# Fitting an antibody to the molybdopterin synthase sulfur carrier subunit

This site on the molybdopterin synthase sulfur carrier subunit poses a problem of mixed chemistry. Its strands expose hydrophobic side chains, while acidic and basic residues lie close by. A binder has to cover the nonpolar surface without depriving the charged groups of water or a partner.

Target sequence: MTTIRVVLPAPLRTMVGLEREVDVTVQGEVTQRAVLDVLEREYPALLGTIRGRADGRRRAFIRFFACEEDLSHEDPDAPLPEAVVAGREPYIVLGAMAGG

Starting antibody Fv: VH: QVQLVQSGGEVKKPGASVKVSCKASGYTFTKHPISWVRQAPGQGLEWMGWIYAKNGKTNYEQKFQGRVTMTTDTSTGTAYMELRSLTSDDTAVYYCARLIPLKELDVLYLAMNVWGQGTTVTVSS VL: DIQLTQSPDSLAVSLGERATINCKSSQSLSNGFLPESSLAWYQQKPGQPPKLLIYWNEIRRSGVPDRFSGSGSGTDFTLTISSLQAEDVAVYYCQQSRGGIITFGGGTKVDIK

Every structure and every effect on binding described here comes from a computational model, and none has been measured. Antibody residues are labelled heavy or light and numbered sequentially along each chain. Each round edits the baseline, the best design so far.

## Heavy CDR3 and its surroundings

Round 1 tests heavy E104→V in CDR3, where the glutamate lies against target R63 and forms a salt bridge with it. Predicted affinity rises, and the variant becomes the baseline. The valine packs on target F61, while R63 gains contact with heavy L102 and a hydrogen bond from the backbone of heavy K103. Nonpolar packing and a reseated loop apparently outweigh the lost ion pair.

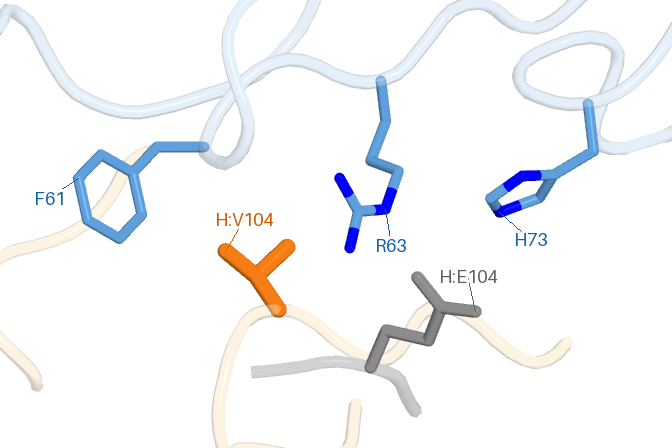
Heavy E104→V near target F61, R63 and H73, with the old side chain gray, the new one orange and target residues blue. The close-ups each come from a single predicted structure, whose polar contacts are dashed; the discussion ignores those that don't recur across predictions.

Round 2 combines heavy R98→M, heavy P101→T and light R61→S. The two heavy CDR3 residues only graze the target, R98 at E68 and E69 and P101 at F65, whereas R61 in light CDR2 packs on target E68 and pairs with its charge. The variant ranks lower. M98 has no stable contact, T101 remains marginal, and S61 offers E68 a neutral hydrogen bond. Removing two positive charges near an acidic loop may be the cost, though neither edit is isolated.

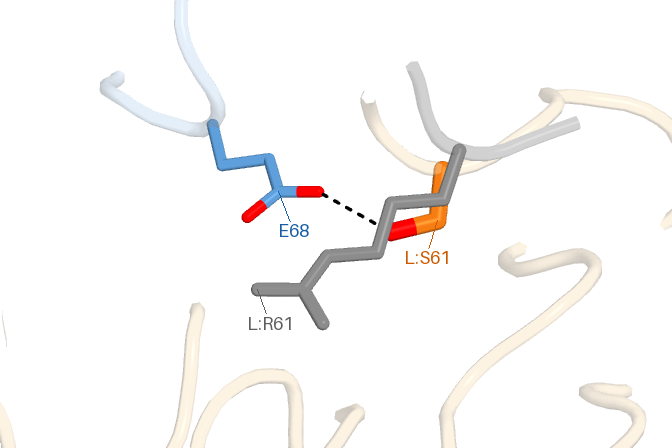
Light R61→S beside target E68.

Round 3 alters heavy CDR3 with R98→P, L102→T and V104→A. Beforehand, R98 skirts target E68 and E69, L102 rests on R63 and F65, and V104 on F61. This design is predicted to bind far worse. The antibody shifts, P98 and T102 make no lasting contact, A104 meets R63 instead of F61, and heavy K103 loses its backbone hydrogen bond. Smaller side chains probably cover the patch poorly, and proline may distort the loop's base.

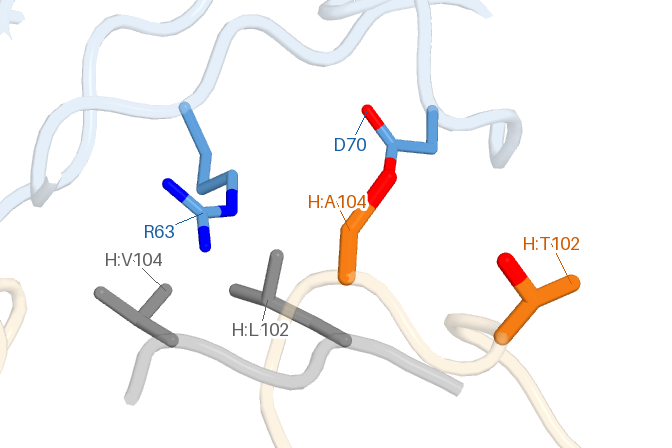
Heavy L102→T and V104→A near target R63 and D70, with the old binder laid onto the new pose.

## Light-chain loops and their heavy-chain neighbours

In round 4, light L34→I changes a CDR1 residue that touches target P9, P11 and G95 and shares a backbone hydrogen bond with G95. The ranking is essentially unchanged, so the baseline stays. Isoleucine reproduces all these contacts, suggesting that the branch point of the side chain matters little.

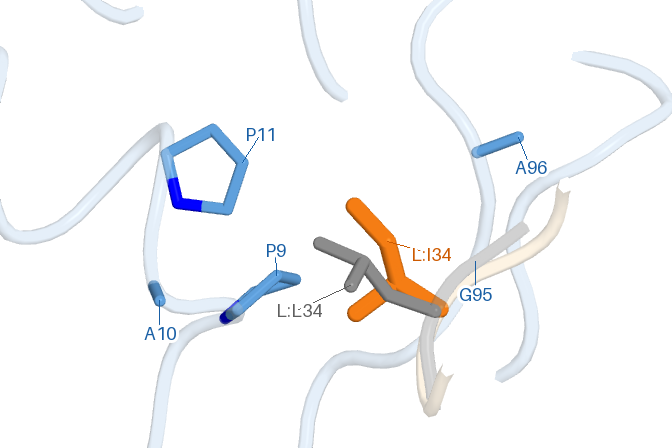
Light L34→I among target P9, A10, P11, G95 and A96.

Round 5 brings together heavy R98→L, heavy L105→Y and light S62→A. R98 lies at the fringe of target E68 and E69, L105 packs on F61, and S62 hydrogen-bonds to E89. The result is inferior by the score. Y105 still covers F61, but L98 has no regular partner and A62 can only lean on E89. Both acidic regions now face less polar residues, a plausible but unseparated cause.

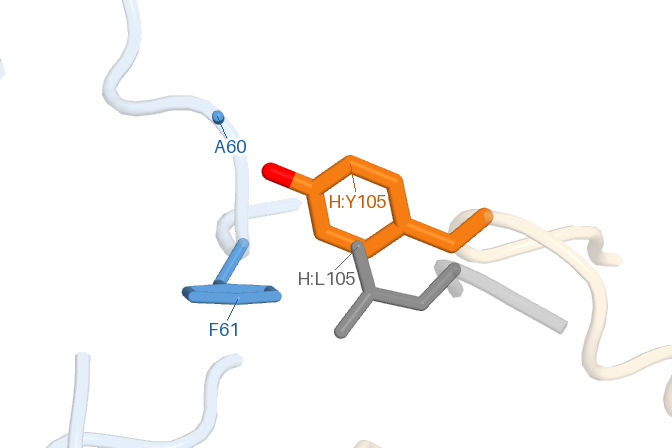
Heavy L105→Y beside target A60 and F61.

Round 6 introduces heavy R98→K, light R61→Y and light S62→D, replacing a glancing contact with target E68 and E69, the salt bridge to E68 and the hydrogen bond to E89, respectively. Predicted affinity falls sharply. The model cannot place the antibody reliably, so new contacts cannot be read. On chemical grounds, removing a cation beside E68 while adding an anion beside E89 should be unfavorable.

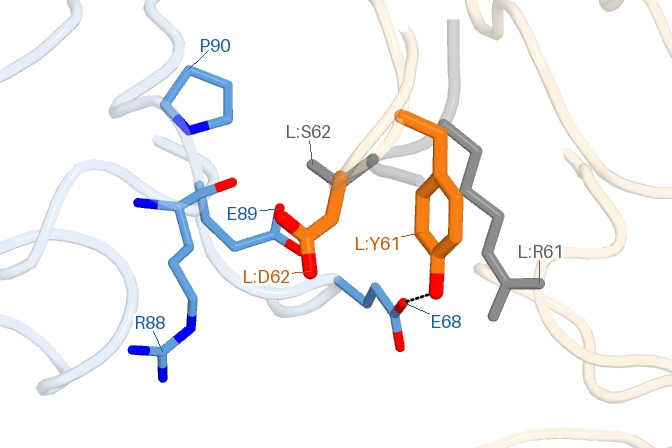
Light S62→D and R61→Y with target E68, R88, E89 and P90.

## Around the acidic loop

Round 7 makes one edit, heavy N113→S, at a CDR3 asparagine that both presses on target E68 and hydrogen-bonds to it. It is predicted to boost binding and is carried into the baseline. Serine keeps the hydrogen bond with less bulk, and heavy R98 now forms a salt bridge with E68. Light R61 stops packing on E68 but retains its ion pair, and light F33 reaches target M97. The smaller donor may give the carboxylate room to engage both arginines.

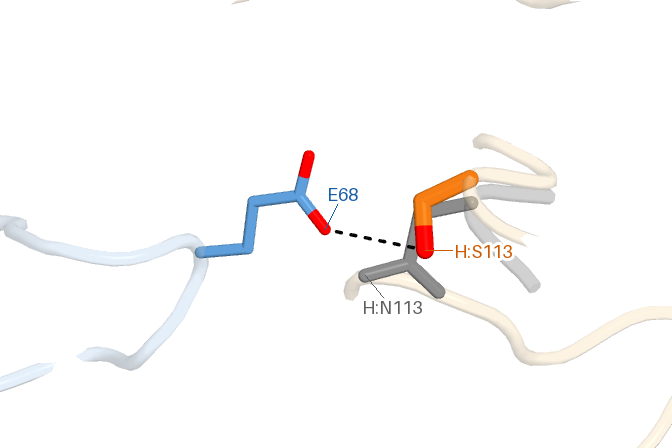
Heavy N113→S beside target E68.

Round 8 comprises heavy I100→R, heavy P101→Y and light E58→Q. I100 packs against target E68, while P101 and E58 make only faint contact with F65 and R13, respectively. The variant ranks far lower, and no dependable binding arrangement emerges. Two bulkier residues might crowd heavy CDR3, but the responsible edit cannot be identified.

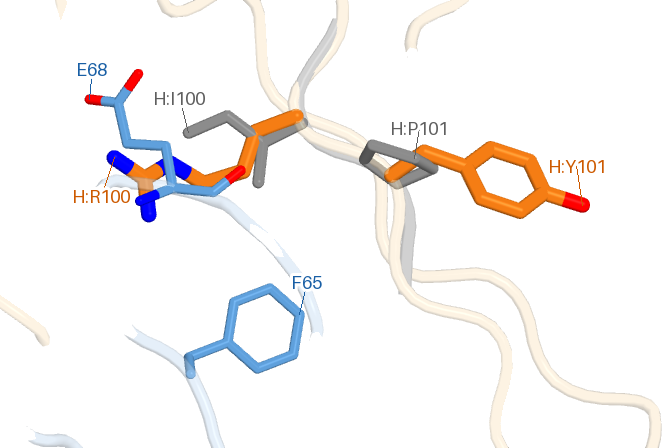
Heavy I100→R and P101→Y near target F65 and E68, with the variant laid onto the earlier design's pose.

Round 9 changes that same isoleucine against target E68 on its own, with heavy I100→H. Predicted affinity drops steeply. Histidine keeps the packing and even adds a hydrogen bond to E68, although heavy H32 no longer packs on target E69, nor light F33 on M97. The contacts alone do not explain so large a fall. The position may need a compact aliphatic shape, which neither histidine nor arginine supplies.

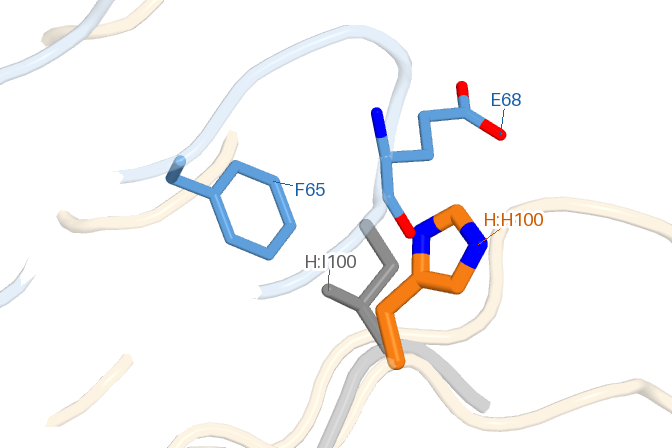
Heavy I100→H with target F65 and E68.

Round 10 reverses a charge with heavy K103→D, at a residue that only brushes target R63. The design ranks about level and is not adopted. Aspartate is equally peripheral and forms no salt bridge, so this side chain probably faces mostly solvent.

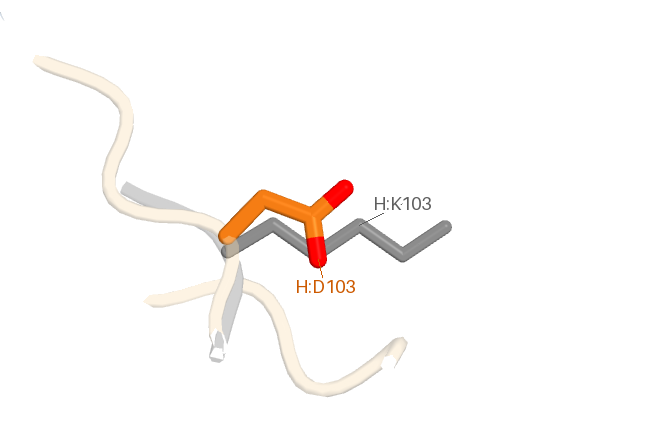
Heavy K103→D, with no target residue close enough to be drawn.

In round 11, light R61→K replaces an arginine that is ion-paired with target E68. Predicted affinity holds steady, and the baseline is retained. Lysine preserves the salt bridge, suggesting that either cation can serve. The packing on target E69 and M97 lost in round 9 disappears here too, evidently at little cost.

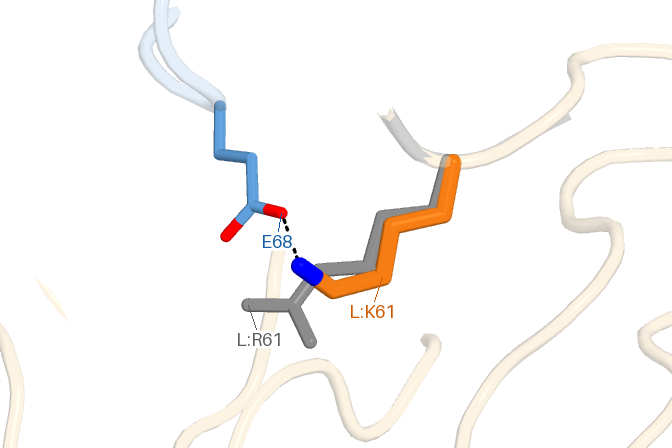
Light R61→K beside target E68.

Round 12 puts a neutral amide in place of the same partner of target E68, through light R61→N. The edit is predicted to diminish binding. Asparagine scarcely reaches E68, while the other contact changes match those seen with lysine. This comparison points to a long, positive side chain as the useful feature, consistent with the serine and tyrosine variants of rounds 2 and 6.

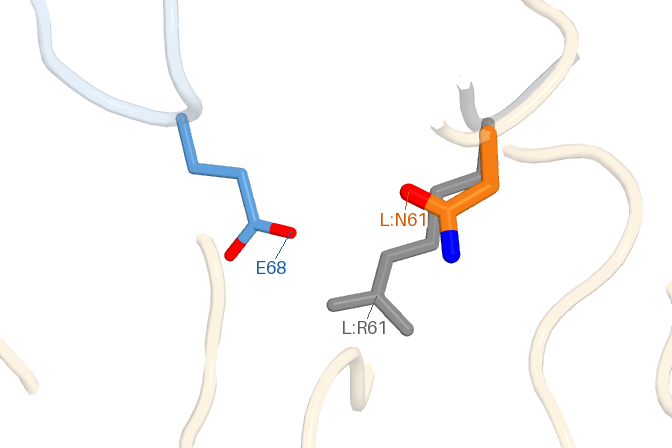
Light R61→N beside target E68.

## Across the interface, from R20 to the C-terminal tail

Round 13 joins heavy S113→N with light R60→W and S62→H. S113 hydrogen-bonds to target E68, R60 sits near the like charge of target R20, and S62 hydrogen-bonds to E89. The combination is markedly inferior by the score. W60 packs on R20, H62 contacts R88 and E89 and bonds to the R88 backbone, and N113 again presses on E68. Undoing round 7 probably contributes, and the two rings may crowd the rim despite their added contacts.

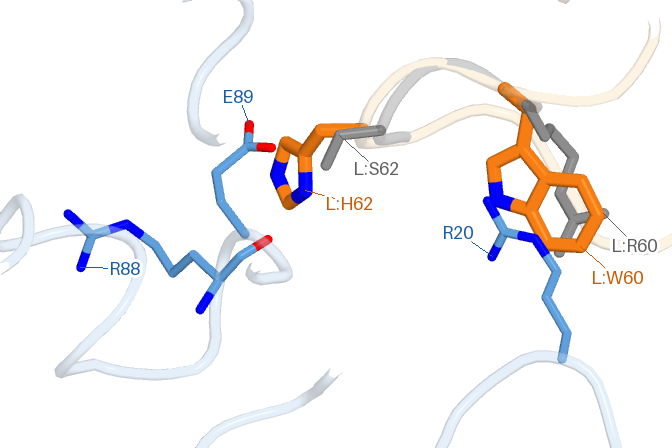
Light S62→H and R60→W with target R20, R88 and E89.

Round 14 tries light L34→F, where the leucine now touches target P11 and G95 and keeps its backbone bond to G95. The predicted effect is negligible, leaving the baseline in place. Phenylalanine covers P9, L94 and G95 without that bond. As with isoleucine, this surface seems to accept varied hydrophobic shapes.

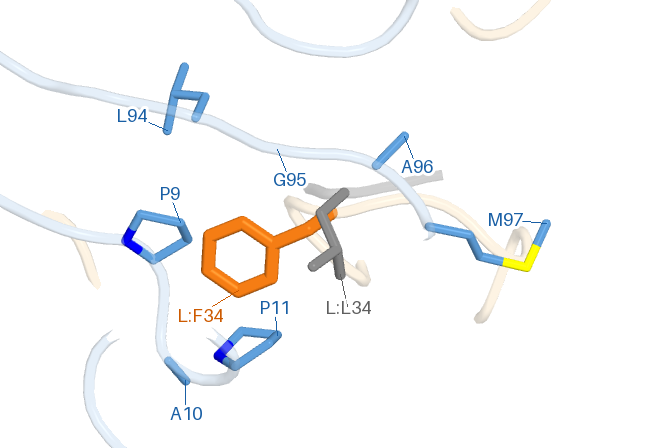
Light L34→F among target P9, P11, L94, G95 and M97.

Round 15 applies heavy R98→I alone, at the arginine that has paired with target E68 since round 7. The variant is predicted to bind worse. Isoleucine finds no consistent contact, and heavy S113 also loses its hydrogen bond to E68. R98 thus appears to organize the polar network. Its replacement may have contributed in rounds 2, 3, 5 and 6, although its direct contact was then slight.

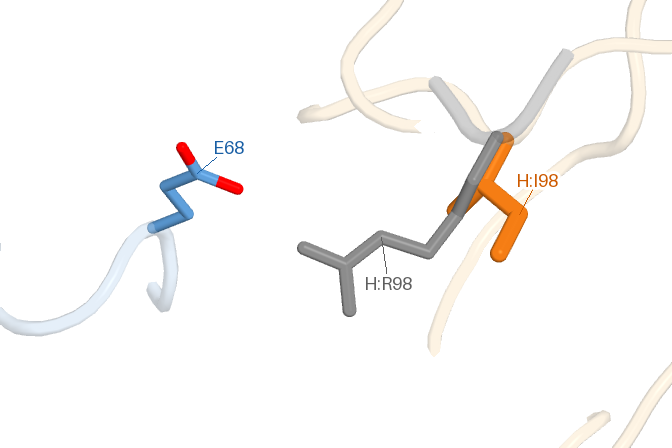
Heavy R98→I near target E68.

Round 16 edits the light chain with F33→L, P35→A and R60→L. F33 packs on target F61 and M97, P35 grazes L94, and R60 lies near the positive R20. The variant ranks higher and becomes the baseline. L33 keeps F61, A35 takes over P11 from light L34, and light E36 now packs on L94 and hydrogen-bonds to the G95 backbone. L60 hardly meets R20. A reseated CDR1 and relief of charge repulsion are both plausible explanations, and no edit can be credited individually.

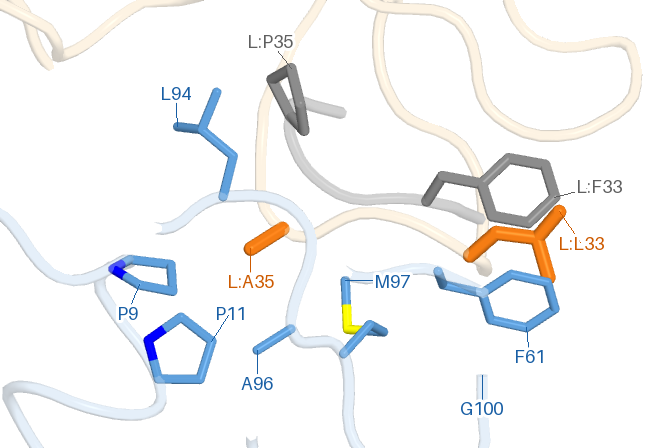
Light F33→L and P35→A near target P9, P11, F61, L94 and M97.

## What the predictions favor

The round 16 design is the best overall, ranking far above the start with a confidently modelled interface. It carries heavy E104→V and N113→S, with light F33→L, P35→A and R60→L.

Final antibody Fv: VH: QVQLVQSGGEVKKPGASVKVSCKASGYTFTKHPISWVRQAPGQGLEWMGWIYAKNGKTNYEQKFQGRVTMTTDTSTGTAYMELRSLTSDDTAVYYCARLIPLKVLDVLYLAMSVWGQGTTVTVSS VL: DIQLTQSPDSLAVSLGERATINCKSSQSLSNGLLAESSLAWYQQKPGQPPKLLIYWNEILRSGVPDRFSGSGSGTDFTLTISSLQAEDVAVYYCQQSRGGIITFGGGTKVDIK

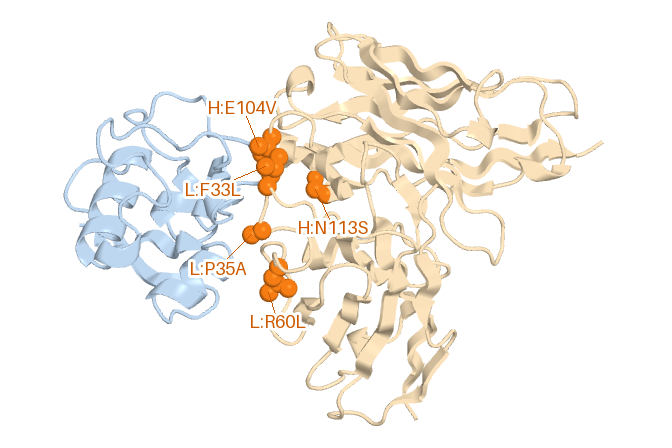
The final complex, with the target pale blue, the binder pale orange and side chains that differ from the start shown as orange spheres.

The predictions favor nonpolar cover over target F61, R63 and F65, supplied by heavy I100, L102, V104 and L105 with light L33. Light W56 and I59 extend it over L94 and I92, and light 34 accepts several hydrophobic residues beside G95.

The acidic loop favors cations and a small hydrogen-bond donor. Heavy R98 bridges target E68 and E69, heavy H32 bonds to E69, and E68 pairs with heavy S113 and with arginine or lysine at light 61. At the rim, light S62 bonds to target R88 and E89, and light E58 pairs with R13.

The predictions disfavor removing the charge at heavy 98 or light 61, or placing histidine at heavy 100. Less certainly, because the edits came in groups, they discourage shrinking heavy 102 and 104, putting acid or bulk at light 62, and keeping a positive charge at light 60 beside target R20.